On the face this binder covers, one aspartate stands out. It sits in a loop just before a histidine and a threonine, and its negative charge is an obvious handle for a basic side chain. Around it lie a proline and a tyrosine, the end of a helix, and a strand edge with exposed backbone. The target is an ester cyclase from Hyphomicrobiales, and the binder is a nanobody.

Target sequence: MSPTEVRDFAQRLMREVWEPYDHTALARFYHPDMIGHHRAQTLTLDDVRSRLQWDVQNFGASSYDIRDIVADEDKFAIRFIFSCSLLKAGTAFRTEVTYFYHLRDGRISAFWLLSDTDFDYRQHPE
Starting binder sequence: EVQLVESGGGVVQPGGSLRLSCVASRILIKKLVIAWYRQTPGNQRDWLATINTYGGTRYADSVKGRFTVSRDNAKNTVYLQMNSLRPEDTALYYCRDMIKTYWGQGTLVTVSS

Here is the predicted structure of the unmutated complex.
Amino acid sequence: MSPTEVRDFAQRLMREVWEPYDHTALARFYHPDMIGHHRAQTLTLDDVRSRLQWDVQNFGASSYDIRDIVADEDKFAIRFIFSCSLLKAGTAFRTEVTYFYHLRDGRISAFWLLSDTDFDYRQHPE
Amino acid sequence: EVQLVESGGGVVQPGGSLRLSCVASRILIKKLVIAWYRQTPGNQRDWLATINTYGGTRYADSVKGRFTVSRDNAKNTVYLQMNSLRPEDTALYYCRDMIKTYWGQGTLVTVSS
Repeated sequence: MSPTEVRDFAQRLMREVWEPYDHTALARFYHPDMIGHHRAQTLTLDDVRSRLQWDVQNFGASSYDIRDIVADEDKFAIRFIFSCSLLKAGTAFRTEVTYFYHLRDGRISAFWLLSDTDFDYRQHPE
Repeated sequence: EVQLVESGGGVVQPGGSLRLSCVASRILIKKLVIAWYRQTPGNQRDWLATINTYGGTRYADSVKGRFTVSRDNAKNTVYLQMNSLRPEDTALYYCRDMIKTYWGQGTLVTVSS
């Protein structure tokens, strides 16, 4: 893909998957065998799906303030400020996030998630 | 199984208002996360707004400030209040259960002078 097409892919990923928390859109953007990385864990596509399913049920207000997208032919990085409220816990959360994505055949084959906090609110049960 | 039925679509002039309804059956609406989407011919369905089980709302930038999603548990209904309507808001509008991902059948909104 050209860098312009990769930048469009990154913007569509945010609008179609992450902003609505729509796990049914994942197959348009991710390989089924993709591997994600977050802290000391590897993540499968099923893990990404579970995160979206949790997010759609548990976040009140949330926003993605996209600060940078850097695109190449087979990879891109996106940096954003994520803000949300956790309705059951009664707390607000704000973190800076960077994803580094690799693409293969027009879909995500790997990602590395970096954030400015070790806290994972998704693994915090009620 | 969730069953969702949209209603309230119609023809309205630019600048006008419309309220869409999404009625649930076989489950209490307060247990669902309901989103509104719209679709124009030849395009994918675009997300507009969501109301979750705790009453939290979220909106796409394209409709923020003009559209409001709300819930009436007594009527088992989610509403989309659409104000300051524009011709580009002409579309088939769907409600969707975001947990089981069931779609309603859609209601048509036409904004024309």

Numbering is sequential along each chain. Both the structures and the binding outcomes here are computed estimates; none has been measured.

In the starting model, the binder's Arg96 (CDR3) forms a salt bridge with target Asp22 and a hydrogen bond to Thr24. Met98 (CDR3) packs on Asp22 and Val56, Val33 (CDR1) also packs on Val56, and Trp47 (framework) covers Glu19 and Pro20. Arg58, late in CDR2, lies near the strand edge.

Is the Arg58→Asn variant predicted to be the better binder here?

Yes, it is predicted to be better, and the edit is carried forward. Arg58 hydrogen-bonds to the backbone of target Glu19 and packs on Tyr21 and Ser62. Asn58 instead hydrogen-bonds to the backbone of Gly60 and Ser62 and packs on Ala61. A compact, neutral amide probably suits this exposed backbone better than a long charged chain.

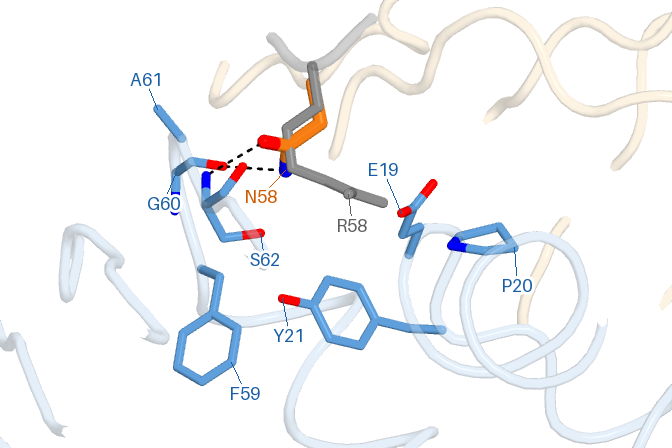
Close-up of Arg58→Asn, with the old side chain in gray, the new one in orange, and target residues including Tyr21, Gly60, Ala61 and Ser62 in blue. The close-ups each come from a single predicted structure, whose polar contacts are dashed; only those that persist from model to model count as bonds in the text.

With Asn58 now in the parent sequence, how would Asn58→Leu change the interaction with the target?

It would weaken it, by prediction, so Asn58 stays. Leu58 packs on Tyr21 and Ala61, but the hydrogen bonds to the backbone of Gly60 and Ser62 are gone. Val33 also loses its packing on Gln57. The likely reason is that leucine has no polar group to pair with the strand.

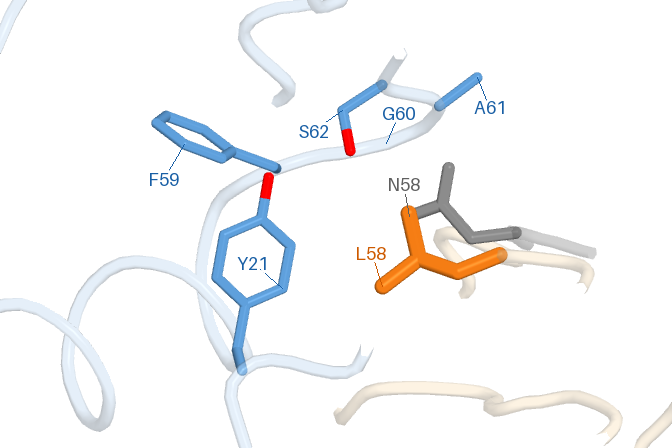
Close-up of Asn58→Leu, with target residues Tyr21, Phe59, Gly60, Ala61 and Ser62.

Can you explain the effect of Met98→Thr, in CDR3, on how well the binder recognises the target?

Recognition is predicted to suffer badly, and the parent sequence is unchanged. Met98 packs on Pro20, Asp22 and Val56; Thr98 makes only slight contact with His23 and Thr24. In CDR2, Asn52 loses its hydrogen bond to the backbone of Phe59 and Tyr54 loses its contacts with Leu87 and Lys88, while the backbone of Thr53 gains a hydrogen bond to Gln57. Threonine is probably too short to replace methionine's broad nonpolar contact.

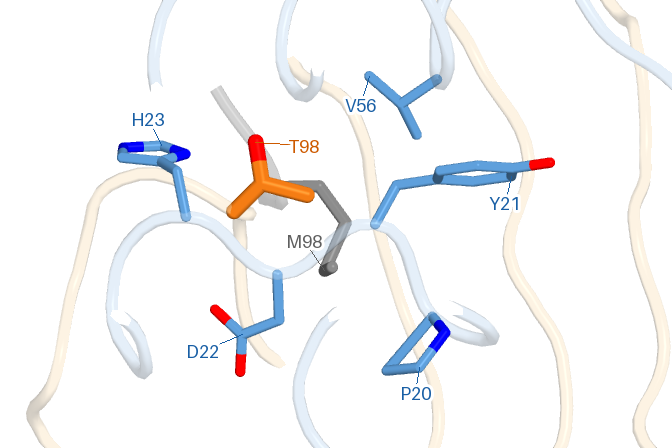
Close-up of Met98→Thr, with target residues Pro20, Tyr21, Asp22, His23 and Val56.

Is the Thr101→Gly variant, edited near the end of CDR3, predicted to be the better binder here?

Yes, predicted better, and Gly101 joins the parent sequence. Yet the contacts only shrink: Thr101 packs on target Thr24, whereas Gly101 scarcely meets it. Tyr37 also loses a hydrogen bond to Asp22, and Tyr54 its packing on Leu87. Nothing in this contact list explains the gain.

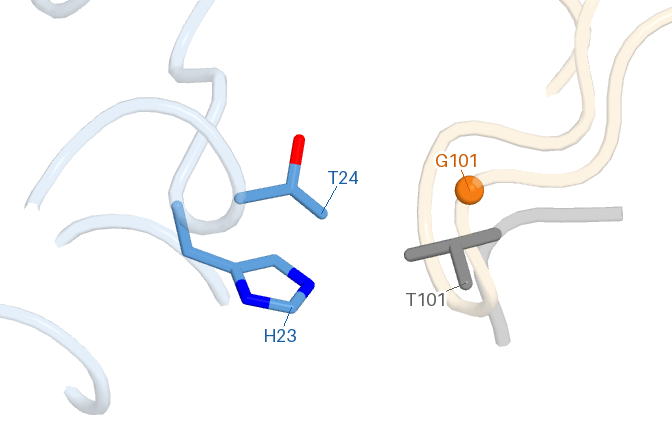
Close-up of Thr101→Gly, with target residues His23 and Thr24.

How would Val33→Gln, in CDR1, change the interaction with the target?

It is predicted to weaken it greatly, so Val33 is kept. In the parent sequence Val33 packs on Val56 and Gln57. With Gln33 the model gives no trustworthy placement, so there are no new contacts to interpret. Putting a polar amide where a nonpolar side chain met Val56 is a plausible cause.

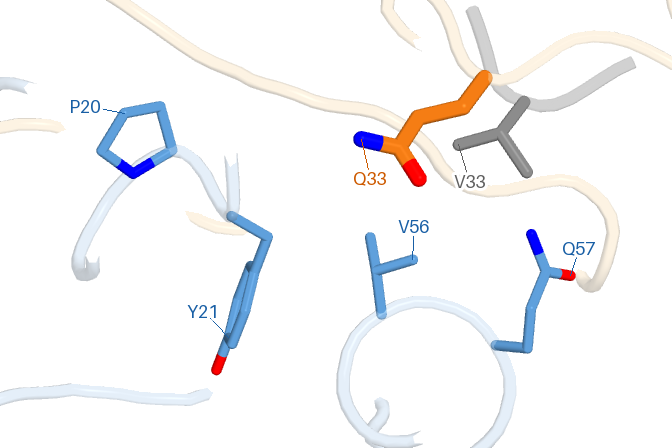
Close-up of Val33→Gln, with target residues Pro20, Tyr21, Val56 and Gln57.

Now that position 101 is glycine, what is the effect of Asn58→Leu on how well the binder recognises the target?

Recognition is again predicted to suffer, and Asn58 remains. In this parent sequence Asn58 packs on Ala61 and hydrogen-bonds to both the backbone and the side chain of Ser62. Leu58 packs on Tyr21, Phe59 and Ala61 but forms neither hydrogen bond. Added nonpolar contact does not seem to repay the lost polar pairing, with either residue at 101.

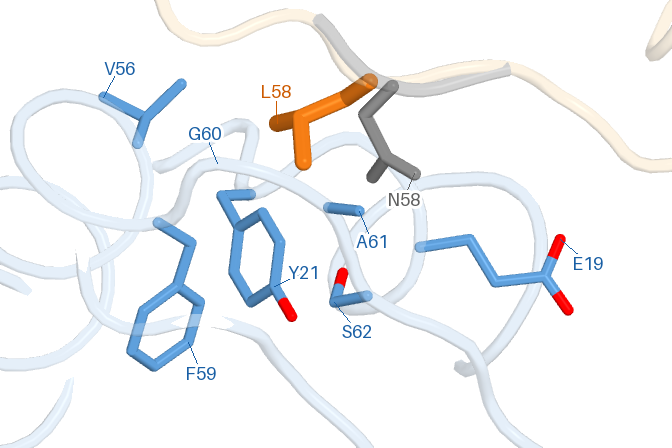
Close-up of Asn58→Leu in the Gly101 background, with target residues including Tyr21, Phe59, Ala61 and Ser62.

Is the Asn58→Lys variant predicted to be the better binder here?

No, it is predicted to be far worse, and the edit is dropped. Lys58 keeps a hydrogen bond to the backbone of Ser62 and packs on Tyr21, but it loses Ala61 and the Ser62 side chain. Elsewhere, Tyr54 gains packing on Leu87 while Asn52 loses its hydrogen bond to the backbone of Val56. A long, charged side chain appears to fit this spot poorly.

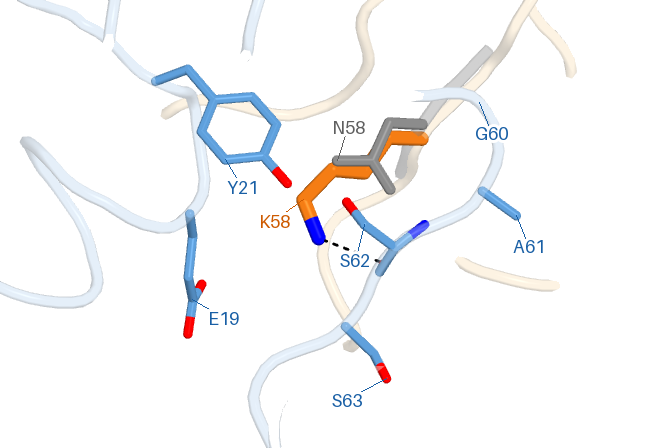
Close-up of Asn58→Lys, with target residues including Glu19, Tyr21, Gly60, Ala61 and Ser62.

How would Gly101→Tyr change the interaction with the target?

It would weaken it severely, according to the prediction, so Gly101 stays. Tyr101 does gain local contact, hydrogen-bonding to His23 and packing on His23 and Thr24, and Tyr54 picks up Leu87. But Val33 no longer packs on Val56, and Asn52 loses its hydrogen bonds to the backbone of Val56 and Gln57. The bulk of tyrosine may push the binder away from those better contacts.

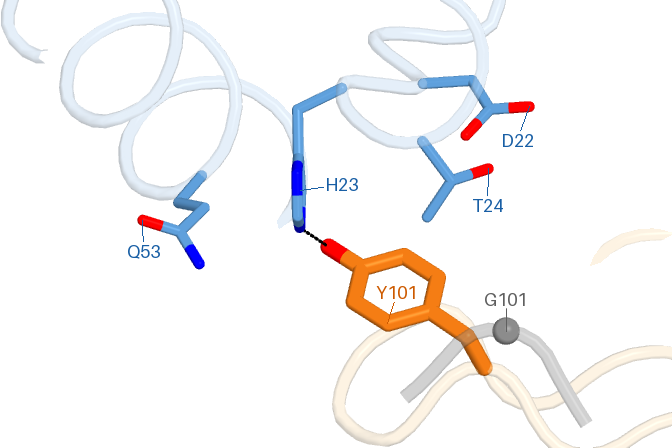
Close-up of Gly101→Tyr, with target residues Gln53, Asp22, His23 and Thr24.

What is the effect of Thr57→Val, at the strand-facing end of CDR2, on how well the binder recognises the target?

Recognition is predicted to suffer, and Thr57 is retained. Thr57 pairs backbone to backbone with target Ala61. In the variant that hydrogen bond is gone, and Val57 only grazes Gly60 and Ala61. The lost pairing fits the worse prediction, though the contacts do not show why this side chain should disturb it.

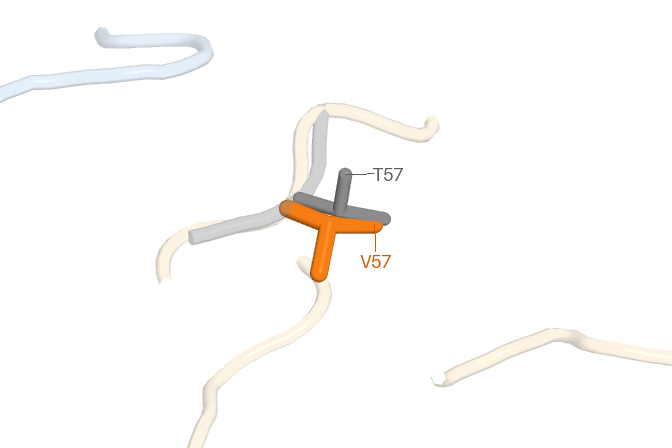
Close-up of Thr57→Val; no target residue is close enough to be drawn.

Is the Val33→Tyr variant predicted to be the better binder here?

No, predicted far worse; Val33 stays. Tyr33 still packs on Val56 and adds a hydrogen bond to the backbone of Pro20, but it gives up Gln57, which Thr53 now packs on. Met98 loses its packing on Pro20. Tyrosine is much larger than valine, and it may be crowding its neighbours.

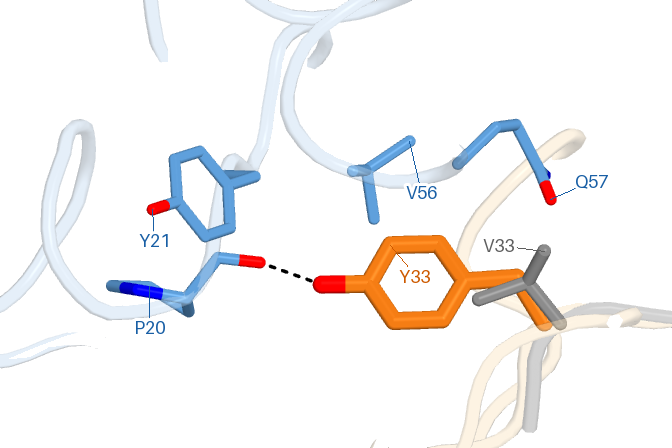
Close-up of Val33→Tyr, with target residues Pro20, Tyr21, Val56 and Gln57.

How would Arg96→Pro, in CDR3, change the interaction with the target?

The prediction is that it would weaken it greatly, so Arg96 is kept. Arg96 supplies the salt bridge with Asp22 and a hydrogen bond to Thr24. With Pro96 the model yields no dependable placement. Proline carries no charge to answer Asp22, which is probably a large part of the loss.

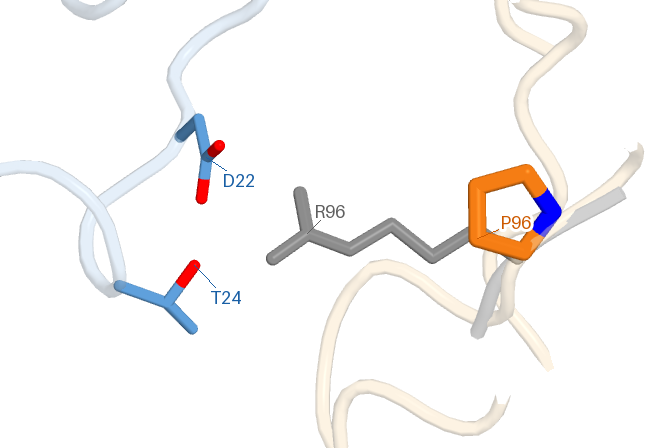
Close-up of Arg96→Pro, with target residues Asp22 and Thr24.

What does Val33→Ser do to how well the binder recognises the target?

Recognition is predicted to suffer, and the parent sequence keeps Val33. Ser33 hydrogen-bonds to the backbone of Val56 but loses the packing on Val56 and Gln57. Asn52 loses its own hydrogen bond to the Val56 backbone. Tyr54 gains packing on the target's Asn58 and Leu87, and the binder's Asn58 gains a hydrogen bond to the backbone of Gly60. Serine is probably too small and polar to replace valine's nonpolar contact.

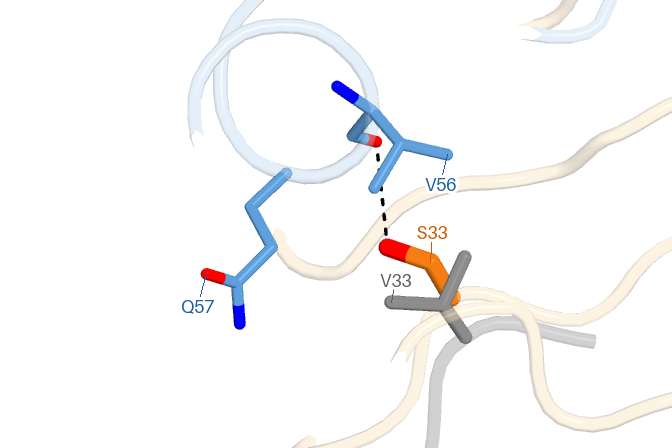
Close-up of Val33→Ser, with target residues Val56 and Gln57.

Is the Asn58→Tyr variant predicted to be the better binder here?

No, predicted far worse, and Asn58 stays. On paper Tyr58 is richly connected: it packs on Tyr21, Phe59, Ala61 and Ser62 and hydrogen-bonds to the backbone of Asp55, Val56 and Phe59. Meanwhile the backbone pairing of Thr57 shifts from Ala61 to Gly60. The contact list does not account for so large a drop, though the shift suggests that the bulky ring disturbs the strand pairing.

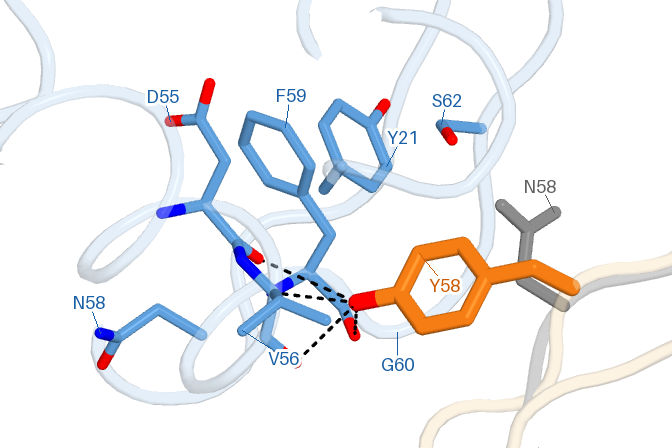
Close-up of Asn58→Tyr, with target residues including Tyr21, Asp55, Val56, Phe59 and Ser62.

How would Arg96→Lys change the interaction with the target?

It would strengthen it, by prediction, and Lys96 enters the parent sequence. The salt bridge with Asp22 and the hydrogen bond to Thr24 both survive, as expected when one positive side chain replaces another. Around it, Thr53 gains a backbone hydrogen bond to Gln57 and packs on it, while Asn52 loses the backbone of Phe59. Why lysine should surpass arginine is not clear from the contacts at 96 itself.

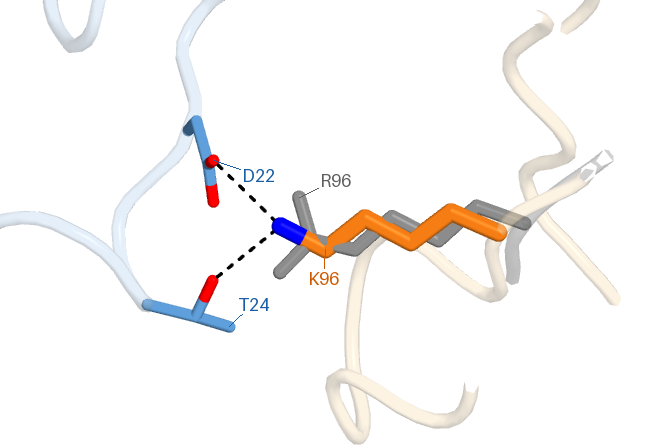
Close-up of Arg96→Lys, with target residues Asp22 and Thr24.

Can you explain the effect of Asn58→Ser on how well the binder recognises the target?

Recognition is predicted to suffer badly, so Asn58 holds its place. Ser58 keeps no steady contact with the target, losing Ala61 and both hydrogen bonds to Ser62. Thr53 also loses its contacts with Gln57, while Asn52 regains the backbone of Phe59 and Ile99 packs on Gln57. Serine is polar but shorter than asparagine, and probably cannot reach.

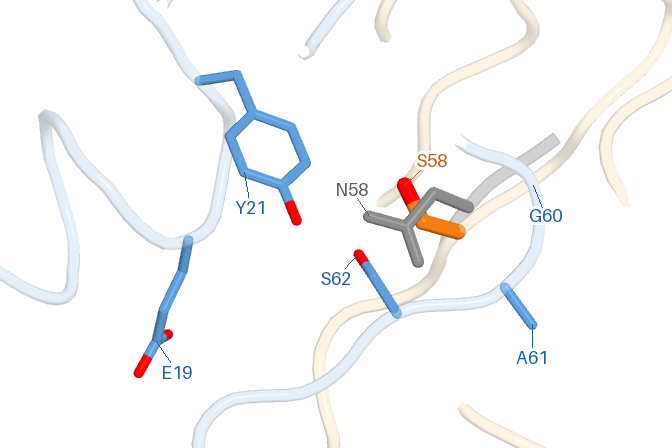
Close-up of Asn58→Ser, with target residues Glu19, Tyr21, Gly60, Ala61 and Ser62.

Is the Thr53→Val variant, edited in CDR2, predicted to be the better binder here?

No, predicted comparable, and the parent sequence keeps Thr53. Thr53 hydrogen-bonds to Gln57 through both backbone and side chain and packs on it; Val53 hardly meets it. Asn52 gains a hydrogen bond to the backbone of Phe59, which may offset the loss.

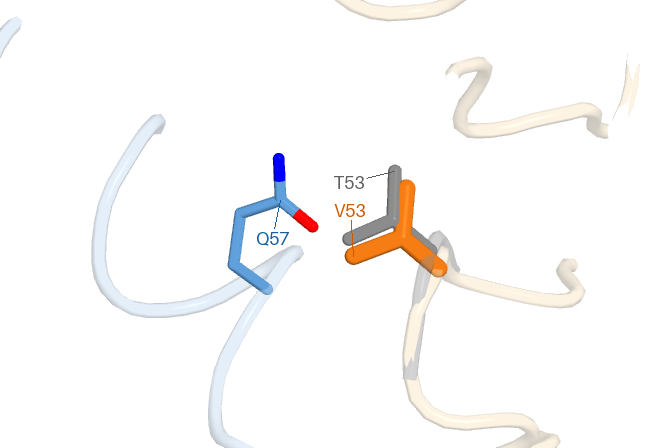
Close-up of Thr53→Val, with target residue Gln57.

The best design overall is therefore the parent sequence carrying Arg58→Asn/Thr101→Gly/Arg96→Lys, predicted to be far better than the starting binder.

Final binder sequence: EVQLVESGGGVVQPGGSLRLSCVASRILIKKLVIAWYRQTPGNQRDWLATINTYGGTNYADSVKGRFTVSRDNAKNTVYLQMNSLRPEDTALYYCKDMIKGYWGQGTLVTVSS

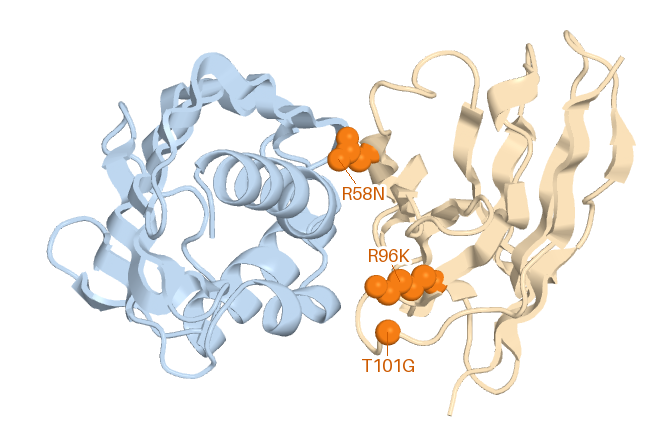
The whole final complex, with the target in pale blue, the binder in pale orange, and the side chains that differ from the start as orange spheres.

What does this target want from a binder? The predictions favor a positive side chain at 96 to meet Asp22 and Thr24, with lysine ahead of arginine and proline strongly disfavored. At 58 they favor asparagine, which is compact and polar yet long enough to reach Ser62. Leucine lacks the polar group, serine falls short, and the larger lysine, arginine and tyrosine all fare worse, even where they make contacts of their own.

Position 33 calls for a modest nonpolar side chain against Val56 and Gln57; glutamine, serine and tyrosine all lose ground. Methionine at 98 looks valuable for covering Pro20 and Asp22, though threonine is the only alternative tried. Position 101 favors very little side chain: glycine is preferred to threonine, and tyrosine is heavily penalised despite its new contacts. Threonine at 57 is worth keeping for the pairing with Ala61, while 53 tolerates either threonine or valine. Trp47, on Glu19 and Pro20, and Asn52, on the backbone of Val56 and Gln57, also contribute to the final model, but neither was varied, so their importance is only inferred.

The broader caution is that extra contacts are a poor guide by themselves. Here, large side chains that add them at 33, 58 or 101 are predicted to cost more than they bring.